The target is a phage tail assembly chaperone from Pseudomonas.

Target sequence: MSYAVRNDGQGWRAVSGPDNVGNDEWYCIGIPPDPVPSPLTKEELAATERSYRDQELARGVWLRDRHRDQTEIAMVTTLSADQFIQLLVHMQALRDWPQSADFPDANFRPVAPTWMAEHIS

Starting antibody Fv, numbered sequentially along each chain: VH: EVQLVQSGAEVKKPGSSVKVSCKASGGTLSKYLISWVRQAPGQGLEWMGGYIPFFDVRNYAQKFQGRVTITADESTSTAYMELSSLRSEDTAVYYCARGAAEKEGGTLRLTLALAYWGQGTLVTVSS VL: DIQMTQSPSSLSASVGDRVTITCRASQSISTYLNWYQQKPGKAPKLLIYDASSLQSGVPSRFSGSGSGTDFTLTISSLQPEDFATYYCQQTNSYPFTFGQGTKLEIK

The two are predicted to dock like this:
Amino acid sequence: MSYAVRNDGQGWRAVSGPDNVGNDEWYCIGIPPDPVPSPLTKEELAATERSYRDQELARGVWLRDRHRDQTEIAMVTTLSADQFIQLLVHMQALRDWPQSADFPDANFRPVAPTWMAEHIS
Amino acid sequence: EVQLVQSGAEVKKPGSSVKVSCKASGGTLSKYLISWVRQAPGQGLEWMGGYIPFFDVRNYAQKFQGRVTITADESTSTAYMELSSLRSEDTAVYYCARGAAEKEGGTLRLTLALAYWGQGTLVTVSS
Amino acid sequence: DIQMTQSPSSLSASVGDRVTITCRASQSISTYLNWYQQKPGKAPKLLIYDASSLQSGVPSRFSGSGSGTDFTLTISSLQPEDFATYYCQQTNSYPFTFGQGTKLEIK
């Protein structure tokens, strides 16, 4: 069987011959290639990065609230003073992420403090 | 280059209050730890409290809780320390000091070490 | 409050000597330990932060080490301008307590 394969790699359709191939397609005899995923649009990338930022902020809020609660009741806090301040700085960088010139490029996300991985639960 | 300039020496009576100012030039105070540290004559350094204006984070040593207030006026880049109910053992040189920031792997990190110090303000409490 | 104990309280040394000052915390402070130098009539000056990081403008003869509860400041070859009082300070937990100081004098 022969196929019209989309130049963008998004799919194919069966055709009776090369005359039935559209301008944005190429003629393929045999098994057509598997579709490739579309690149994300700029809007889709931005939505992804806002969702990431919101999830990271939620984790930050939980850690901040725990530290404040522990301080309020005069407990020994789980985070050191340095760790707590690093957390506040990171949360601010997350809030500012959509305003960055590099947004929405995921390679330029605010980098979490290294200790935050130990407190994920 | 950040410079911290403090207000002049003061002589106070027991039971009164003192307010020492600390003006920053060549930099800001807003996002940094501002600490007040005192030193009685012939004695070591004593941390009194700290404040990060941008995050509204304040902590005081328990010894001074209720008597010390640290504030900042960001429009003038000036921090203040007020100590009330003064006693003769409060006679000391009072320093303001500011933390710093560094980049660590492209990420901004505030250091809590006191990189910049004012010249000190002698407060004498006597009858 | 975390107590910081320095040793020795004072010492005498000659120019060119290797000097070691220690600081012990009453509980673990990880690496949140700073060292300061203070000369008479002057404000303290930051030398080392986070146990081992050298502050900008501080000579490389100064070094710091340690973690947990035991920390050292080392001056590899003592210079005339190094005669001062040295303080450690922890920044792990409020209040950010100082050690009592170590006075380094010329022999």
């Amino acid at each position: 069987m022969s196929y019209a394969v989309r130049n963008d790699g998004q799919g194919w359709r069966a055709v009776s011959g090369p005359d039935n191939v559209g301008n944005d397609e190429w003629y393929c005899i045999g098994i057509p290639p598997d579709p490739v995923p579309s690149p994300l649009t700029k809007e889709e990338l931005a939505a992804t990065e806002r969702s990431y930022r919101d999830q990271e902020l939620a984790r930050g809020v939980w850690l901040r609230d725990r530290h404040r609660d522990q301080t309020e009741i005069a407990m020994v806090t789980t985070l050191s003073a340095d760790q707590f301040i690093q957390l506040l700085v990171h949360m601010q960088a997350l809030r500012d992420w959509p305003q960055s010139a590099d947004f929405p490029d995921a390679n330029f996300r605010p980098v979490a403090p290294t200790w935050m991985a130990e407190h994920i639960s | 280059e950040v410079q911290l300039v403090q207000s002049g020496a003061e002589v106070k009576k027991p039971g009164s209050s003192v307010k020492v100012s600390c003006k920053a030039s060549g930099g800001t105070l807003s996002k940094y730890l501002i600490s007040w540290v005192r030193q009685a004559p012939g004695q070591g350094l004593e941390w009194m409290g700290g404040y990060i204006p941008f995050f509204d984070v304040r902590n005081y040593a328990q010894k001074f809780q209720g008597r010390v207030t640290i504030t900042a006026d960001e429009s003038t880049s000036t921090a203040y320390m007020e100590l009330s109910s003064l006693r003769s053992e409060d006679t000391a040189v009072y320093y303001c000091a500011r933390g710093a920031a560094e980049k660590e792997g492209g990420t901004l990190r505030l250091t809590l070490a006191l990189a910049y110090w004012g010249q000190g303000t002698l407060v004498t409490v006597s009858s | 409050d975390i107590q910081m104990t320095q040793s020795p309280s004072s010492l005498s040394a000659s120019v060119g000597d290797r000097v070691t000052i220690t600081c012990r915390a009453s509980q673990s402070i990880s690496t949140y330990l700073n060292w300061y130098q203070q000369k008479p009539g002057k404000a303290p000056k930051l030398l080392i932060y986070d146990a081992s990081s050298l502050q900008s403008g501080v000579p490389s003869r100064f070094s710091g080490s340690g973690s947990g509860t035991d920390f050292t400041l080392t001056i590899s070859s003592l210079q005339p301008e190094d005669f001062a009082t040295y303080y450690c300070q922890q920044t792990n937990s409020y209040p950010f307590t100082f050690g009592q100081g170590t006075k380094l004098e010329i022999k």

All structures and binding outcomes described here are computed predictions, not measurements.

## Mutant 1: heavy-chain L112I

Heavy-chain L112, in CDR-H3, rests against target A81 and D82. The binder with L112I should bind about as avidly as the starting design, which remains the current lead. Isoleucine keeps both contacts and also reaches target I85, so this spot seems to accept either shape of hydrophobic side chain.

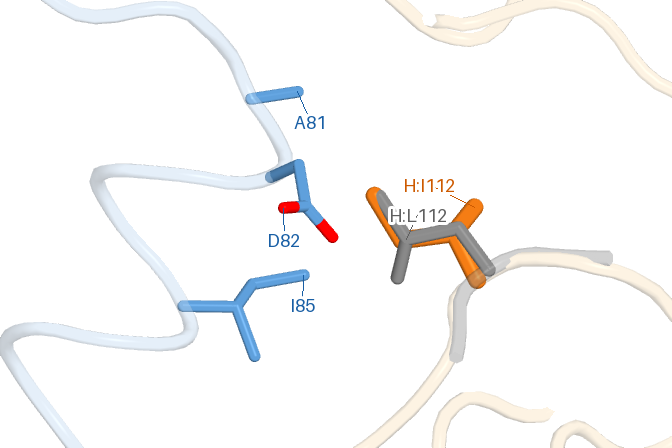
Heavy-chain L112I beside target A81, D82 and I85, with the old side chain gray, the new one orange and the target blue. Only one of the repeated predictions is pictured each time, with dashes for its possible hydrogen bonds; the text goes by what most predictions agree on, which may be fewer bonds.

## Mutant 2: heavy-chain S30N + E102I

Neither heavy-chain S30 in CDR-H1 nor E102 in CDR-H3 holds a steady contact with the target. S30N + E102I is predicted to improve binding, and this mutant becomes the current lead. The new residues also stay clear of the target, so contacts do not explain the gain, and neither replacement can be credited alone.

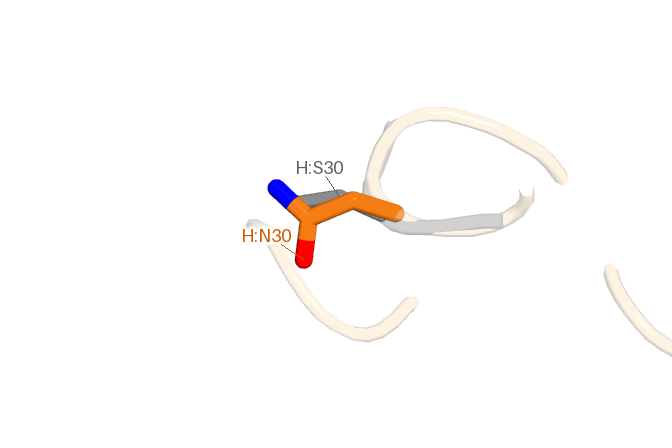
Heavy-chain S30N, with no target residue near enough to draw.

## Mutant 3: heavy-chain L112V + light-chain Y32S

Heavy-chain L112 touches target A81 and D82, while light-chain Y32, in CDR-L1, lies against S80 and D82 and hydrogen-bonds to S80. The predicted interaction with the L112V + Y32S variant suffers badly, and both replacements are dropped. The model cannot place this antibody reliably. Shrinking both side chains probably removes support around the same stretch of target, though either change could be responsible.

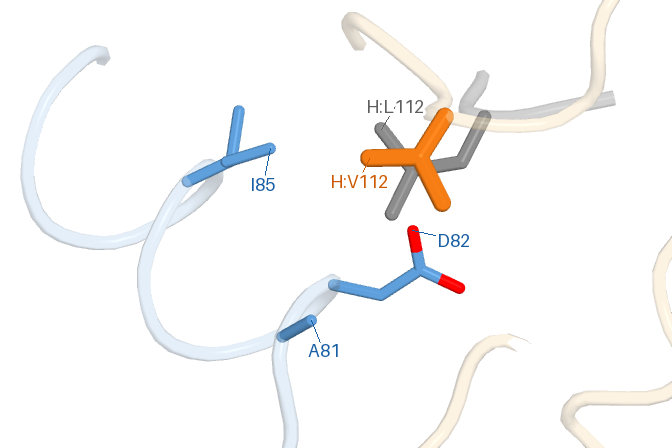
Heavy-chain L112V with target A81, D82 and I85.

## Mutant 4: light-chain T91F

Light-chain T91, in CDR-L3, only grazes target A81 and D82. Edited by T91F, the binder is expected to bind more strongly, and it takes over as the current lead.

The ring settles against D82, plausibly filling space that threonine left open. Elsewhere, light-chain D50 no longer sits close to D82, which may relieve repulsion between the carboxylates, and heavy-chain R109 loses its contact with target Q86.

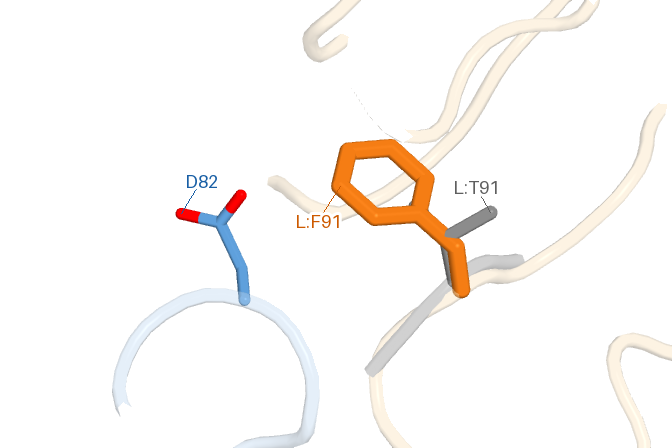
Light-chain T91F with target D82.

## Mutant 5: heavy-chain T107R

Heavy-chain T107, in CDR-H3, just brushes target V111. The binder with T107R should bind more avidly than the current lead, and the replacement is kept.

Arginine hydrogen-bonds to target Q86 and lies along V111 and P113, in a loop beside the helical site. Its reach is the likely advantage: the long stem can cover nonpolar surface while the tip finds a polar partner.

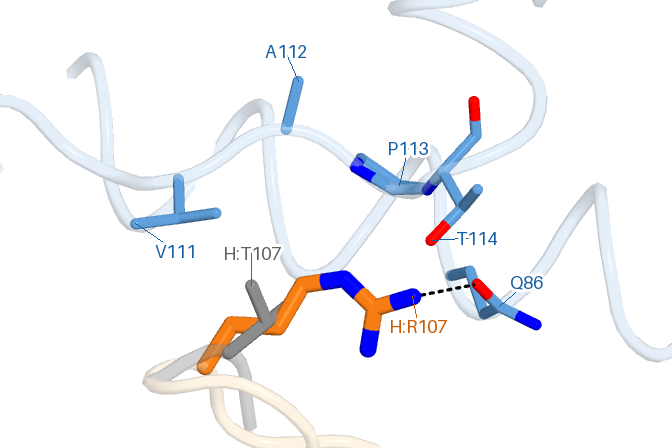
Heavy-chain T107R with target Q86, V111, A112, P113 and T114.

## Mutant 6: heavy-chain L112R + light-chain Y32F

In the current lead, heavy-chain L112 contacts target A81, D82 and I85, and light-chain Y32 still meets S80 and D82. L112R + Y32F is predicted to weaken binding greatly, so it is set aside.

No dependable binding mode emerges. Arginine might seem a natural partner for D82, but it could be too long and polar for the space beside A81 and I85. Phenylalanine also lacks the hydroxyl that probably bonds to S80. The two effects cannot be separated.

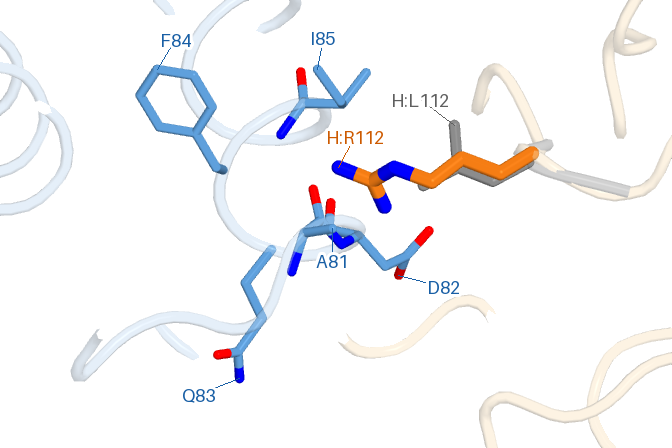
Heavy-chain L112R, laid onto the earlier design's pose, with target A81, D82, Q83, F84 and I85.

## Mutant 7: heavy-chain I52Q

Heavy-chain I52, in CDR-H2, leans on target I85. The modelled interaction with the I52Q variant suffers severely, and the current lead stands. The antibody's placement becomes uncertain. A polar amide is presumably a poor substitute where two hydrophobic side chains shield each other from water.

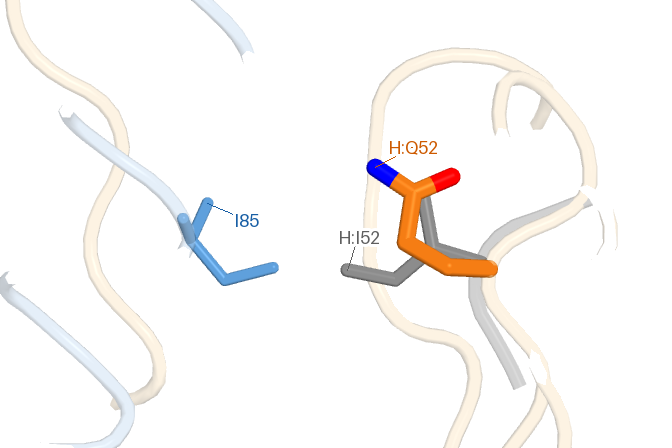
Heavy-chain I52Q with target I85.

## Mutant 8: heavy-chain L33F + R58L

Heavy-chain L33 in CDR-H1 and R58 in CDR-H2 make no lasting contact with the target. With L33F + R58L, the binder is expected to bind more strongly, and both replacements enter the current lead. Neither new residue engages the target steadily. They might help shape the neighboring loops, but the contacts offer no explanation and do not say which one matters.

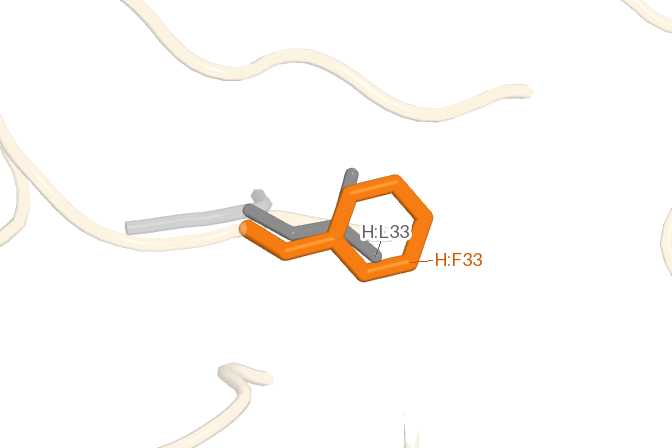
Heavy-chain L33F, with no target residue within drawing range.

## Mutant 9: heavy-chain L110G + L112E

These CDR-H3 leucines cover the target's helical face, heavy-chain L110 at I85 and V89, and L112 at A81, D82 and I85. The binder with L110G + L112E should bind far less avidly than the current lead, and is discarded.

The model finds no convincing arrangement. Glycine removes a hydrophobic side chain and may loosen the loop, while glutamate would bring negative charge near D82. Either could account for the loss.

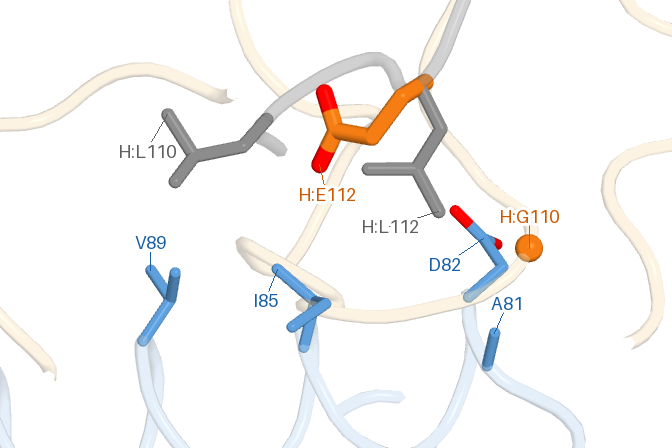
Heavy-chain L110G + L112E, superposed on the earlier design's pose, with target A81, D82, I85 and V89.

## Mutant 10: heavy-chain I52E

Here heavy-chain I52, still against target I85, becomes an acid. I52E sharply weakens predicted binding and is not kept. Glutamate makes no steady target contact, and heavy-chain L112 loses I85 as well. As with glutamine, a polar group seems unsuited to this patch, and burying a charge would be costly.

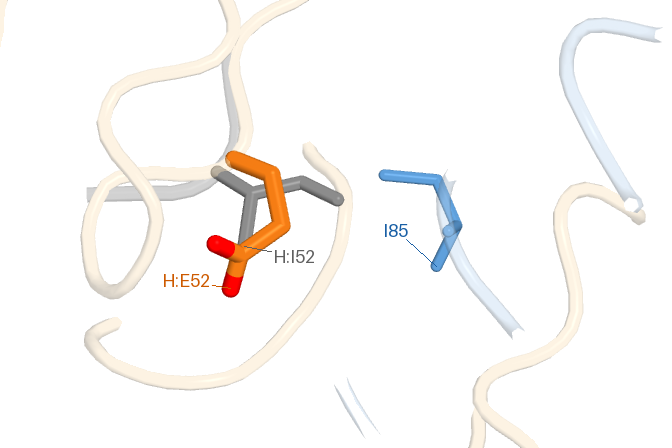
Heavy-chain I52E with target I85.

## Mutant 11: heavy-chain F55D

Heavy-chain F55, in CDR-H2, spreads across target L88, V89 and Q92. The computed interaction with the F55D variant suffers heavily, so phenylalanine stays. The complex no longer has a well-defined geometry, probably because a short, charged side chain cannot replace a broad ring on this largely hydrophobic surface.

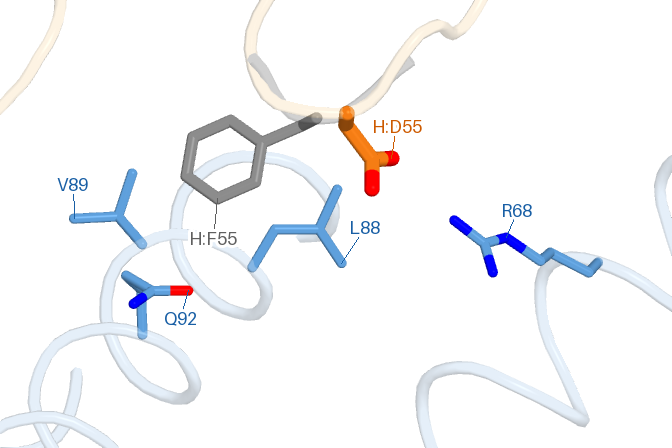
Heavy-chain F55D, overlaid on the earlier design's pose, with target R68, L88, V89 and Q92.

## Mutant 12: heavy-chain I52S

This time the heavy-chain isoleucine facing target I85 gives way to a small polar residue. Edited by I52S, the binder is predicted to bind less strongly, though the drop is smaller than with glutamine or glutamate. The current lead is unchanged.

Serine holds no steady target contact. Heavy-chain F55 gains a backbone hydrogen bond to target R68 but loses Q92, and heavy-chain L110 loses I85. All three replacements at position 52 give up a hydrophobic partner for I85; serine may simply be easier to accommodate.

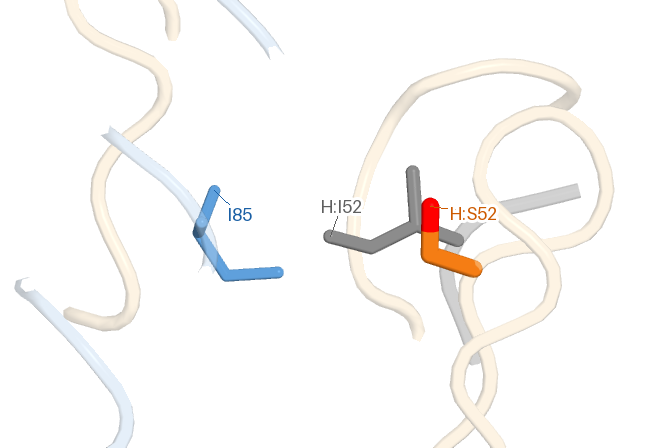
Heavy-chain I52S with target I85.

## Mutant 13: heavy-chain V57L + L108V

Heavy-chain V57, in CDR-H2, touches target I85, and heavy-chain L108, in CDR-H3, touches V89. The binder with V57L + L108V should bind about as avidly as the current lead, and is not carried forward.

L57 keeps the I85 contact, V108 only skims V89, and heavy-chain R109 regains target Q86. Either both positions tolerate modest size changes or small effects cancel.

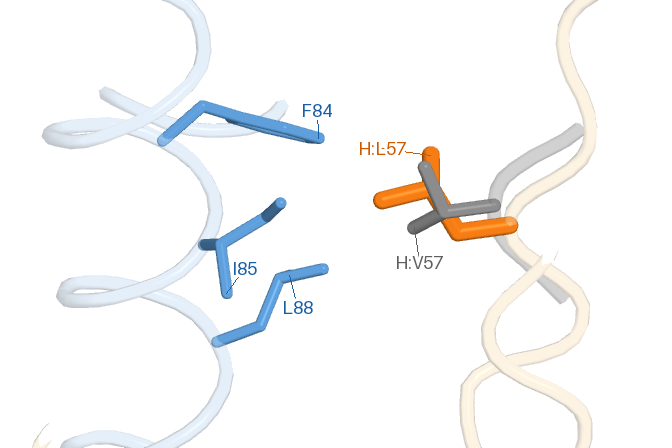
Heavy-chain V57L with target F84, I85 and L88.

## Mutant 14: heavy-chain V57N

Heavy-chain V57, against target I85, is now replaced alone. V57N has essentially no effect on predicted binding, and valine is retained. Asparagine makes only glancing contact with target F84, I85 and L88. Position 57 thus appears to contribute much less than position 52, although both face I85.

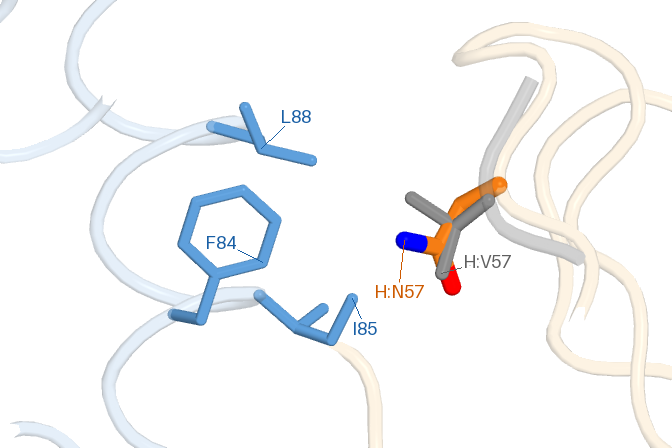
Heavy-chain V57N with target F84, I85 and L88.

## The final design

The best design is mutant 8, carrying heavy-chain S30N + L33F + R58L + E102I + T107R and light-chain T91F. It is predicted to bind far better than the starting antibody, and its interface is modelled with confidence.

Final sequence: VH: EVQLVQSGAEVKKPGSSVKVSCKASGGTLNKYFISWVRQAPGQGLEWMGGYIPFFDVLNYAQKFQGRVTITADESTSTAYMELSSLRSEDTAVYYCARGAAIKEGGRLRLTLALAYWGQGTLVTVSS VL: DIQMTQSPSSLSASVGDRVTITCRASQSISTYLNWYQQKPGKAPKLLIYDASSLQSGVPSRFSGSGSGTDFTLTISSLQPEDFATYYCQQFNSYPFTFGQGTKLEIK

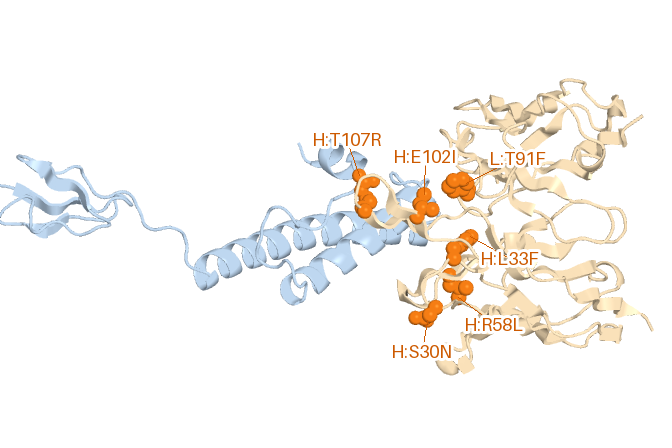
The final complex, with the target pale blue, the binder pale orange and side chains that differ from the start as orange spheres.

## What this target wants

The predictions favor hydrophobic cover over the target's helical face at A81, I85, L88 and V89. Heavy-chain I52 and F55 have the clearest support, since single polar or acidic replacements there lower predicted binding. Heavy-chain L110 and either leucine or isoleucine at 112 extend that cover, F54 meets target Q92, and position 57 is more forgiving.

Around target S80 to D82, the favored arrangement combines aromatic rings with well-placed polar bonds. Heavy-chain R109 forms a salt bridge with D82, and light-chain F91 improves predicted binding beside it. Light-chain Y32 hydrogen-bonds to S80, while light-chain Y94, F96 and a backbone hydrogen bond from N92 hold A81. At the edge, a long side chain such as heavy-chain R107 is favored for reaching target V111 and P113; its hydrogen bond to Q86 does not persist in the final model.

The predictions argue against polar or acidic side chains at heavy-chain 52 and 55. They also caution against shrinking or charging heavy-chain 110 and 112, or altering light-chain Y32, although those changes appear only in pairs.